The target is a phosphoesterase from Eubacteriaceae.

Target sequence: MASMKRIGVVSDSHGNIMNLQNAVLAMGEVDAIFHLGDYVRDAKKINVWSKVPVYWIRGNCDMGDSEGVELAKIKIAGKTIMACHGHLFGVKQDLAPLLCRGMEEKVDAVLFGHTHHTFIGEEEGILLLNPGALIGGHYSDAPSYAIVTIDRDEIAGEIHSLNQ

Starting nanobody, numbered sequentially along the chain: QVQLVESGGGLVQPGGRLRLSCAASGFTIRLYLMQWYRQSPGTERELVAAIFPLQGVTDYGDSVKGRFTISRDNAKTTVYLEMNSLKPEDTATYYCSALDPDDRYWGRGTQVTVSS

In silico complex, binder last:
């Protein structure tokens, strides 16, 4: 009997530790957390609130983090998830380069950030998901996070707003 | 297949030092939450130290902070536990653990005995 896996996804906290903490608490029990960059130093604080595996990705503002990765490929419950910040794939202009890379890597999902806007879509059997940003402030959208659920042979995403 | 093999345990006097090693095979340790646990007979396993994936942030149990250090060598696929200022209450079987989102793997353990 395959168990359901829940994966927390956050991005672009840009020093807003309160929103990051609130997102980690609001997501509840998860099996792992991805922080998709900007800033990796914020992501390191997740270990204070959650003792699950935390994967953090270098964003375009994370210069100087010599141990961060710009792209990670993680297998969870038989599904392969690719995570990146997105800046190296031009995601503000077009998602096609990122999709192409996901197809080359034969992944089931691609998690990205950078745009500060949420996104969920499926192309070529690949889930594309952007959790939005945690920074808050000058955007009209509330800060947000995502949950990716893997249950048996299905992978799906949900976006959650922090405005309660 | 994932395997974890601990080594470096033994008998030491109070105040002594030991270095435990956990040789891993079948996976990339940088992508796992690597941990040391310990257990004495009749007790639950106790988290001793952890090193988190990617950047390698470390965390320690209160009873060992300042005395023990976890580290890893990704090229040798090995996790270490440097144990200093050992006390009789550190006597236990020490287990290496690797955790990913799907599963937790355990080694067989290595015995550490601190006795005068």

The structures, and every verdict on whether a change helps binding, are computed rather than measured.

## Variant 1: positions 100, 101 and 102

The binder's CDR3 takes three substitutions: aspartate 100 to alanine, proline 101 to tyrosine and aspartate 102 to leucine. Asp100 only grazes the target, but Pro101 and Asp102 both rest on target Ile76 and hydrogen-bond through their backbones to target Lys5.

Predicted affinity is much lower, so the starting design remains the baseline. The variant has no reliable binding mode. The loop may need proline to hold its shape, though the three effects cannot be separated.

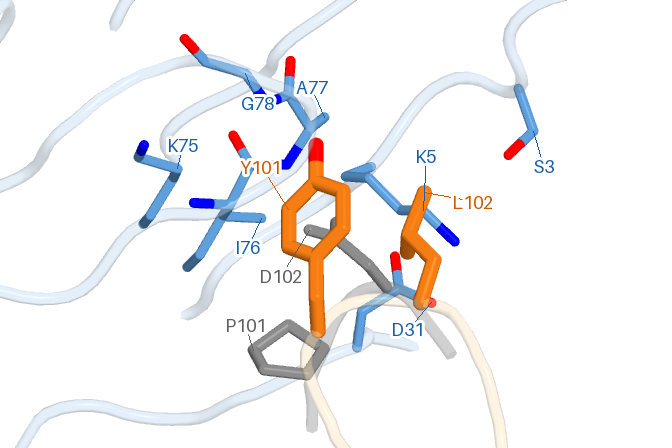
Proline 101 to tyrosine and aspartate 102 to leucine, with old side chains gray, new ones orange, and target residues including Lys5 and Ile76 blue. The close-ups each come from a single predicted structure, whose polar contacts are dashed; the discussion ignores those that don't recur across predictions.

## Variant 2: position 33

The substitution is leucine 33 to tyrosine in CDR1, where the leucine lies against target Pro53.

The result is a large predicted loss. The binder cannot be placed with confidence, so contacts offer no explanation.

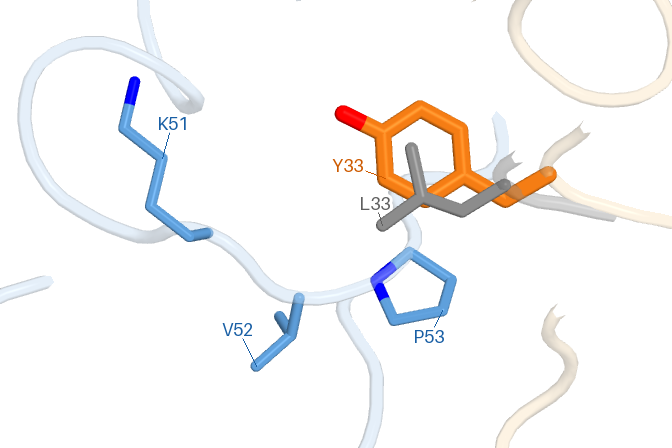
Leucine 33 to tyrosine beside target Lys51, Val52 and Pro53.

## Variant 3: positions 52, 54 and 55

CDR2 takes phenylalanine 52 to lysine, leucine 54 to glycine and glutamine 55 to serine. All three original residues touch target Trp56, and Gln55 also hydrogen-bonds to target Asp65 and the backbone of target Gly68.

Predicted affinity falls sharply, and no dependable complex emerges. Removing so much packing around the tryptophan is a plausible cause.

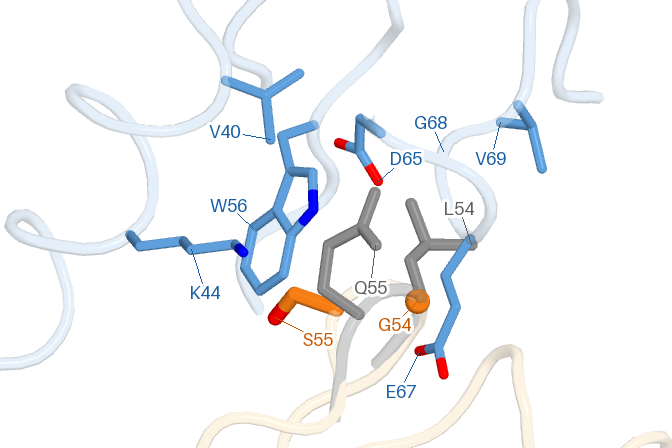
Glutamine 55 to serine and leucine 54 to glycine near target Trp56, Asp65 and Val69.

## Variant 4: positions 31, 33 and 100

This variant combines leucine 31 to glutamate, leucine 33 to tyrosine and aspartate 100 to serine. Leu31 touches target Ile74 and makes a backbone hydrogen bond to target Tyr55. Leu33 rests on target Pro53, which Asp100 only brushes.

Predicted affinity is higher, and all three substitutions enter the baseline. The new contacts are faint: Glu31 with target Tyr55, Tyr33 with target Asn47 and Lys51, and Ser100 with target Pro53. CDR2 also shifts, with binder Val57 trading target Lys44 for Glu67. These contacts do not explain the gain. Since Tyr33 alone brings a large predicted loss, its effect apparently depends on one or both partners.

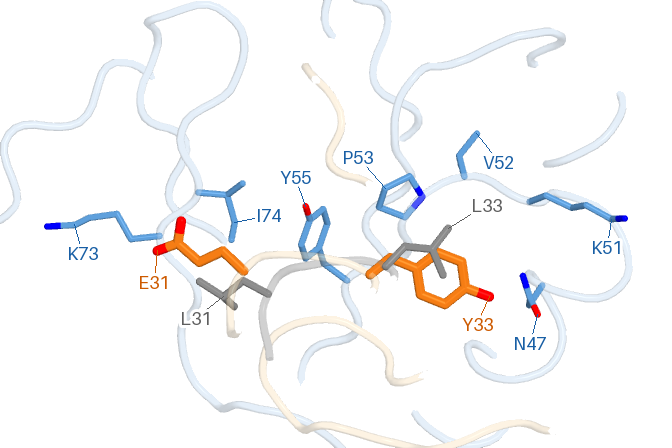
Leucine 33 to tyrosine and leucine 31 to glutamate, with target Asn47, Lys51, Tyr55 and Ile74.

## Variant 5: position 100

Serine 100 to leucine replaces a CDR3 residue that scarcely reaches target Pro53.

A large predicted loss follows, with no settled placement on the target. A branched hydrophobic side chain may crowd the loop or alter its shape.

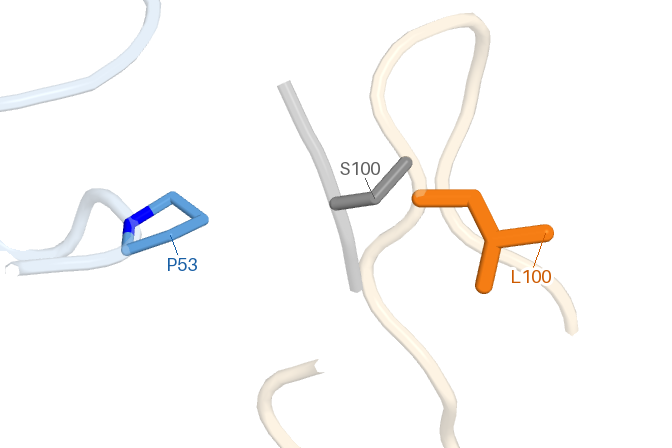
Serine 100 to leucine beside target Pro53.

## Variant 6: position 52

The substitution is phenylalanine 52 to leucine. In the baseline, this CDR2 ring lies against target Asn47, Val54 and Trp56.

Predicted affinity is lower. Leu52 keeps only the tryptophan contact, probably because it covers less surface and offers no polar group in return.

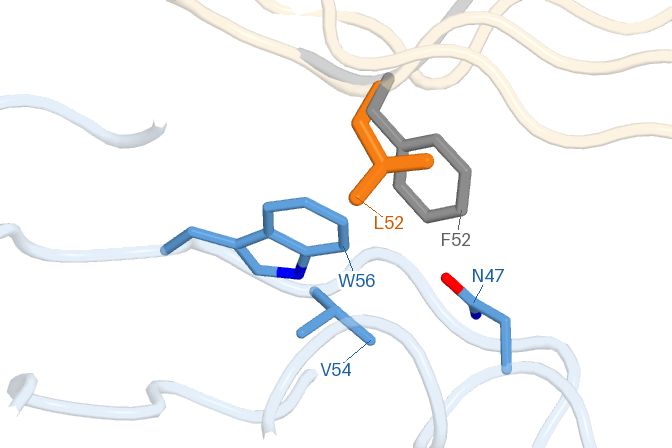
Phenylalanine 52 to leucine among target Asn47, Val54 and Trp56.

## Variant 7: positions 30, 53 and 101

Each CDR takes one substitution: arginine 30 to tryptophan, proline 53 to isoleucine and proline 101 to histidine. Arg30 has no consistent target contact. Both binder prolines touch target Tyr55, and Pro101 also meets target Lys5, Asp31, Ala32 and Ile76.

The predicted loss is large, and the binding mode is unresolved. Replacing both prolines could loosen two contact loops, but no single substitution can be blamed.

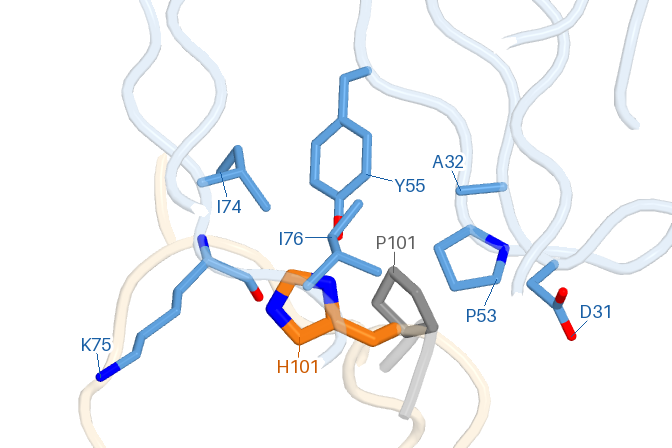
Proline 101 to histidine near target Asp31, Ala32, Tyr55 and Ile76.

## Variant 8: positions 52, 57 and 99

The substitutions are phenylalanine 52 to glutamine, valine 57 to isoleucine and leucine 99 to arginine. In CDR2, Phe52 and Val57 both touch target Trp56, while Leu99 in CDR3 rests on target Pro53.

Predicted affinity is about unchanged, and the baseline stays. Gln52 hydrogen-bonds to target Asn47 and the backbones of target Val52 and Val54. Ile57 reaches target Lys44, and Arg99 bonds to the backbone of target Lys51. The cost of desolvating and ordering long polar side chains may offset these added contacts.

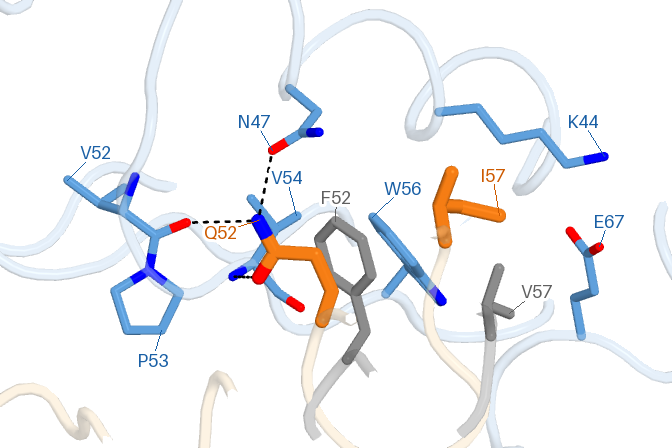
Phenylalanine 52 to glutamine and valine 57 to isoleucine, with target Lys44, Asn47, Val54 and Trp56.

## Variant 9: positions 31, 52 and 59

Glutamate 31 to proline accompanies phenylalanine 52 to asparagine and aspartate 59 to leucine. Phe52 sits against target Asn47, Val54 and Trp56, whereas Glu31 merely skims target Tyr55 and Asp59 skims target Asn47.

Predicted affinity is far lower, and no trustworthy contacts can be assigned. Proline might distort CDR1, or leucine might remove a useful charge near target Lys51, but the combination hides the cause.

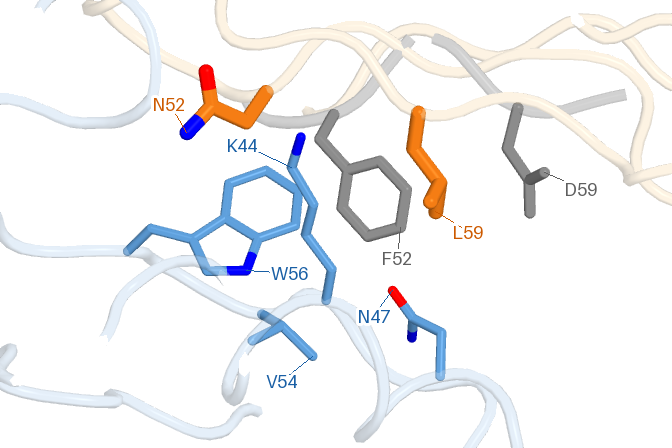
Phenylalanine 52 to asparagine and aspartate 59 to leucine near target Lys44, Asn47, Val54 and Trp56.

## Variant 10: position 54

Leucine 54 to phenylalanine enlarges a CDR2 residue that touches target Val69 and Ile74.

This brings a large predicted loss and leaves the binder's placement uncertain. The patch is hydrophobic, but it may lack room for a rigid ring.

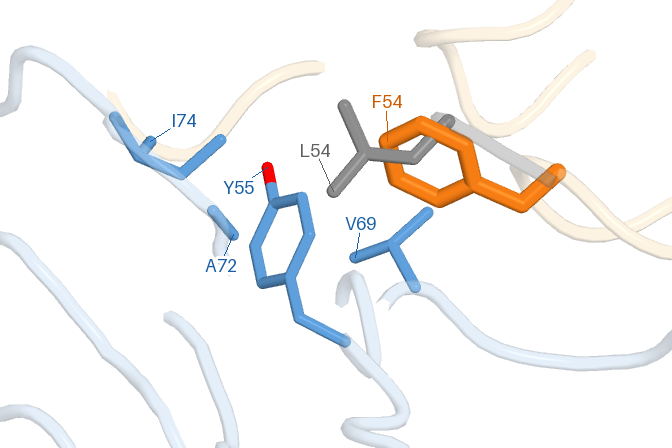
Leucine 54 to phenylalanine beside target Tyr55, Val69 and Ile74.

## Variant 11: position 53

The binder's CDR2 takes proline 53 to tryptophan. The proline leans on target Tyr55.

Predicted affinity drops steeply, with no convincing complex. Tryptophan probably adds too much bulk while also releasing a backbone constraint.

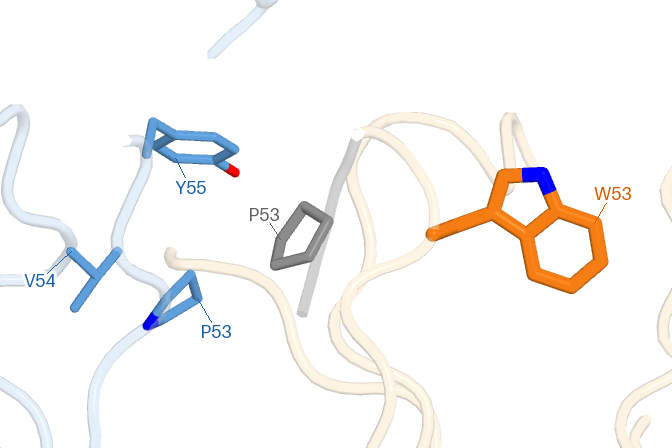
Binder proline 53 to tryptophan opposite target Pro53, Val54 and Tyr55.

## Variant 12: position 52

Phenylalanine 52 to asparagine now comes alone, removing the ring that contacts target Asn47, Val54 and Trp56.

There is a predicted gain, and Asn52 joins the baseline. It still touches target Trp56 and adds hydrogen bonds to target Asn47 and the backbone of target Val54. A short amide seems to satisfy polar groups that phenylalanine and leucine cannot. Glutamine makes similar bonds in variant 8, but is not tested alone. The loss in variant 9 therefore appears to involve Pro31, Leu59 or both.

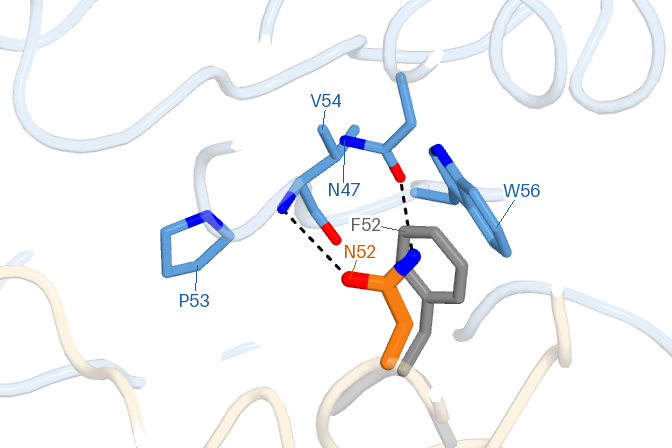
Phenylalanine 52 to asparagine among target Asn47, Val54 and Trp56.

## Variant 13: positions 100, 101 and 102

CDR3 takes serine 100 to glycine, proline 101 to glutamine and aspartate 102 to glutamate. Ser100 has little target contact. Pro101 and Asp102 share target Ile76, and hydrogen-bond respectively to target Lys5 and the backbone of target Ala77.

Predicted affinity is much lower, and the interface is undefined. Adding glycine while removing proline may make the loop too flexible.

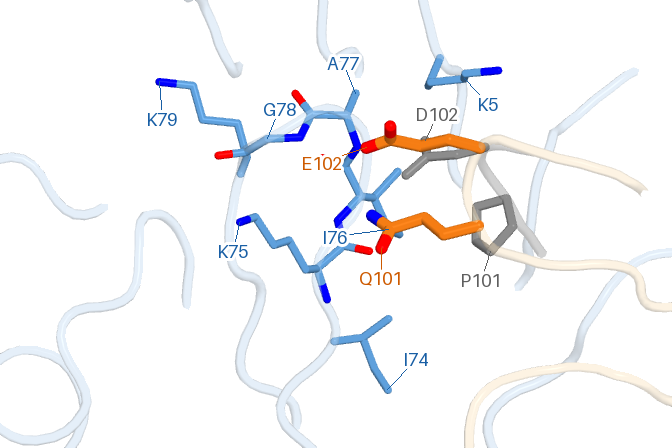
Proline 101 to glutamine and aspartate 102 to glutamate near target Lys5, Ile76 and Ala77.

## Variant 14: positions 53, 54 and 101

Three aromatic residues enter the binder: proline 53 to tyrosine, leucine 54 to phenylalanine and proline 101 to phenylalanine. In the current baseline, all three original residues touch target Tyr55.

The variant shows a large predicted loss and no reliable placement. Crowding around the tyrosine is a likely reason, consistent with variants 10 and 11.

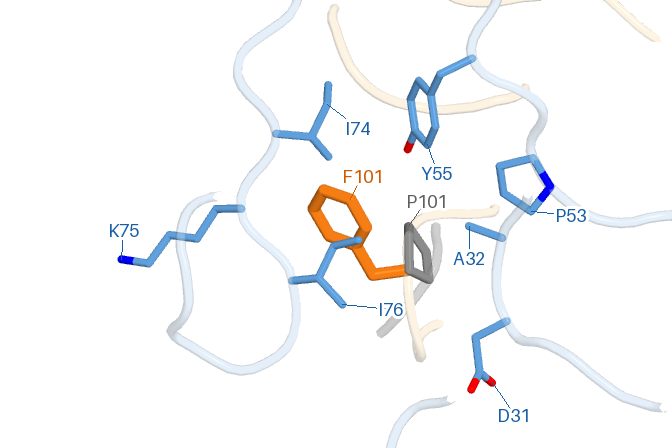
Proline 101 to phenylalanine near target Asp31, Ala32, Tyr55 and Ile76.

## Variant 15: position 100

Serine 100 to leucine returns, this time with Asn52 present. The serine still only grazes target Pro53.

Again the predicted loss is large and the binding mode unclear. The change in CDR2 evidently does not help CDR3 accommodate leucine.

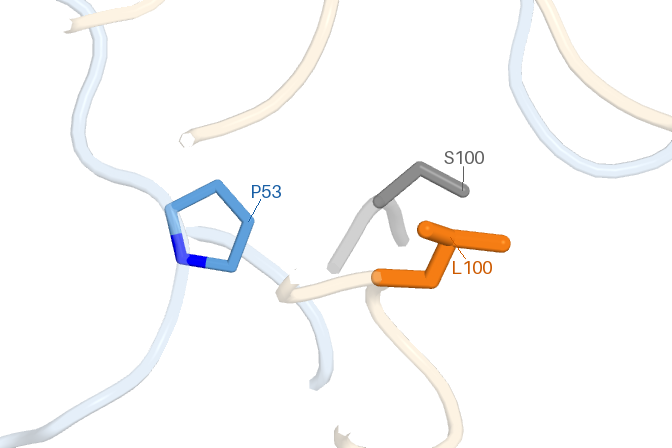
Serine 100 to leucine next to target Pro53.

## Variant 16: position 102

Aspartate 102 to glutamine alters a CDR3 residue that lies on target Ile76 and hydrogen-bonds to the backbone of target Ala77.

The variant has lower predicted affinity. Gln102 gives up both contacts and bonds to the backbone of target Lys75 instead. Aspartate's shorter reach probably fits better, and its charge may suit the nearby target lysines.

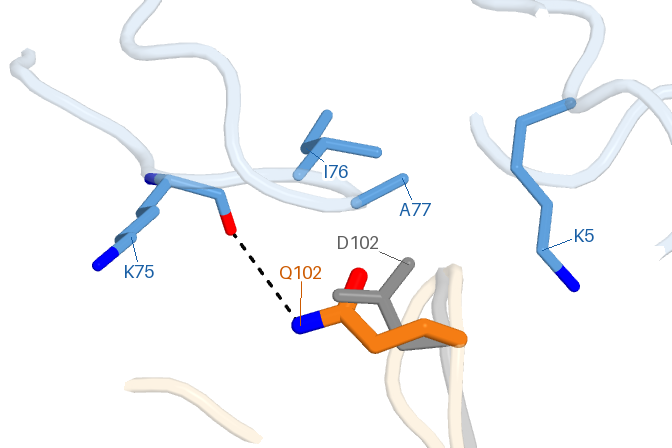
Aspartate 102 to glutamine, with target Lys5, Lys75, Ile76 and Ala77.

## Variant 17: position 57

The substitution is valine 57 to proline in CDR2, where the valine touches target Trp56 and Glu67.

Predicted affinity is much higher, and Pro57 enters the baseline. It keeps target Trp56 and exchanges target Glu67 for Lys44. Elsewhere, binder Glu31 gains packing against target Ile74, binder Asn52 against target Val54, and binder Pro53 against target Pro53, while binder Pro101 loses target Ala32. These scattered changes suggest that proline holds CDR2 in a shape that seats the binder better.

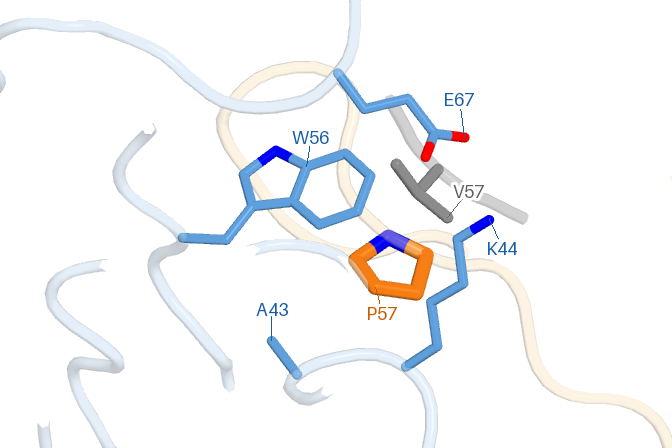
Valine 57 to proline beside target Lys44, Trp56 and Glu67.

## Variant 18: position 100

Serine 100 to phenylalanine puts a ring at the CDR3 position that lightly brushes target Pro53.

Predicted affinity is far lower, with no dependable complex. As with leucine, hydrophobic bulk here may disturb the loop.

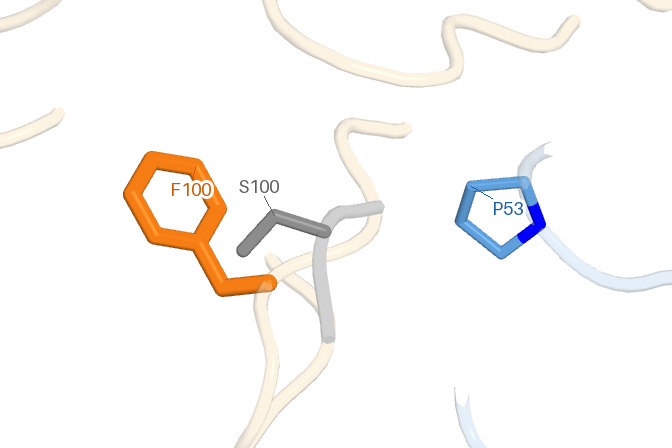
Serine 100 to phenylalanine beside target Pro53.

## The resulting design

The best design is variant 17, with a confidently modelled interface and much higher predicted affinity than the start. It carries leucine 31 to glutamate, leucine 33 to tyrosine, phenylalanine 52 to asparagine, valine 57 to proline and aspartate 100 to serine.

Final sequence: QVQLVESGGGLVQPGGRLRLSCAASGFTIREYYMQWYRQSPGTERELVAAINPLQGPTDYGDSVKGRFTISRDNAKTTVYLEMNSLKPEDTATYYCSALSPDDRYWGRGTQVTVSS

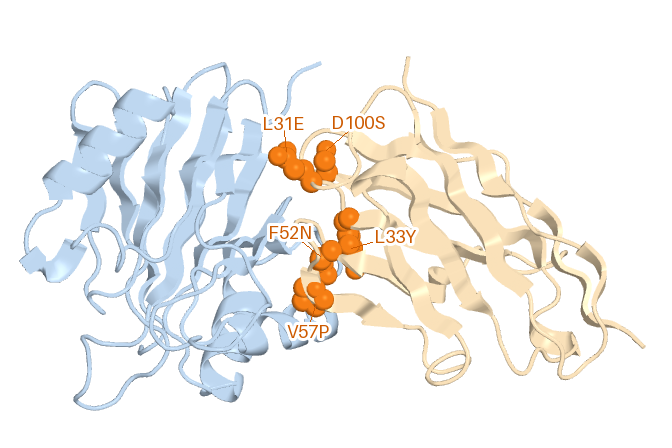
The whole final complex, with the target pale blue, the binder pale orange and side chains that differ from the start as orange spheres.

## What this target wants from a binder

The predictions favor a compact, constrained CDR2 against the target stretch from Pro53 to Trp56. The clearest preferences, each isolated by a single substitution, are proline at binder position 57, against target Lys44 and Trp56, and a short amide at 52, bonding to target Asn47 and the Val54 backbone. Binder Pro53 and Leu54 are best kept against target Tyr55.

In CDR3, the predictions favor a small residue such as serine at 100, with Pro101 and Asp102 retained to engage target Lys5, Ile76 and Ala77. The case for Pro101 rests only on combined substitutions. Glu31, Tyr33 and Ser100 are supported as a set. In the final model, Glu31 touches target Ile74, Tyr33 hydrogen-bonds to target Asn47 and joins Leu99 on target Pro53, and binder Asp59 forms a salt bridge with target Lys51.

The predictions disfavor aromatic bulk at binder positions 53 and 54, large hydrophobic residues at 100, leucine at 52, glutamine at 102, and tyrosine at 33 introduced alone.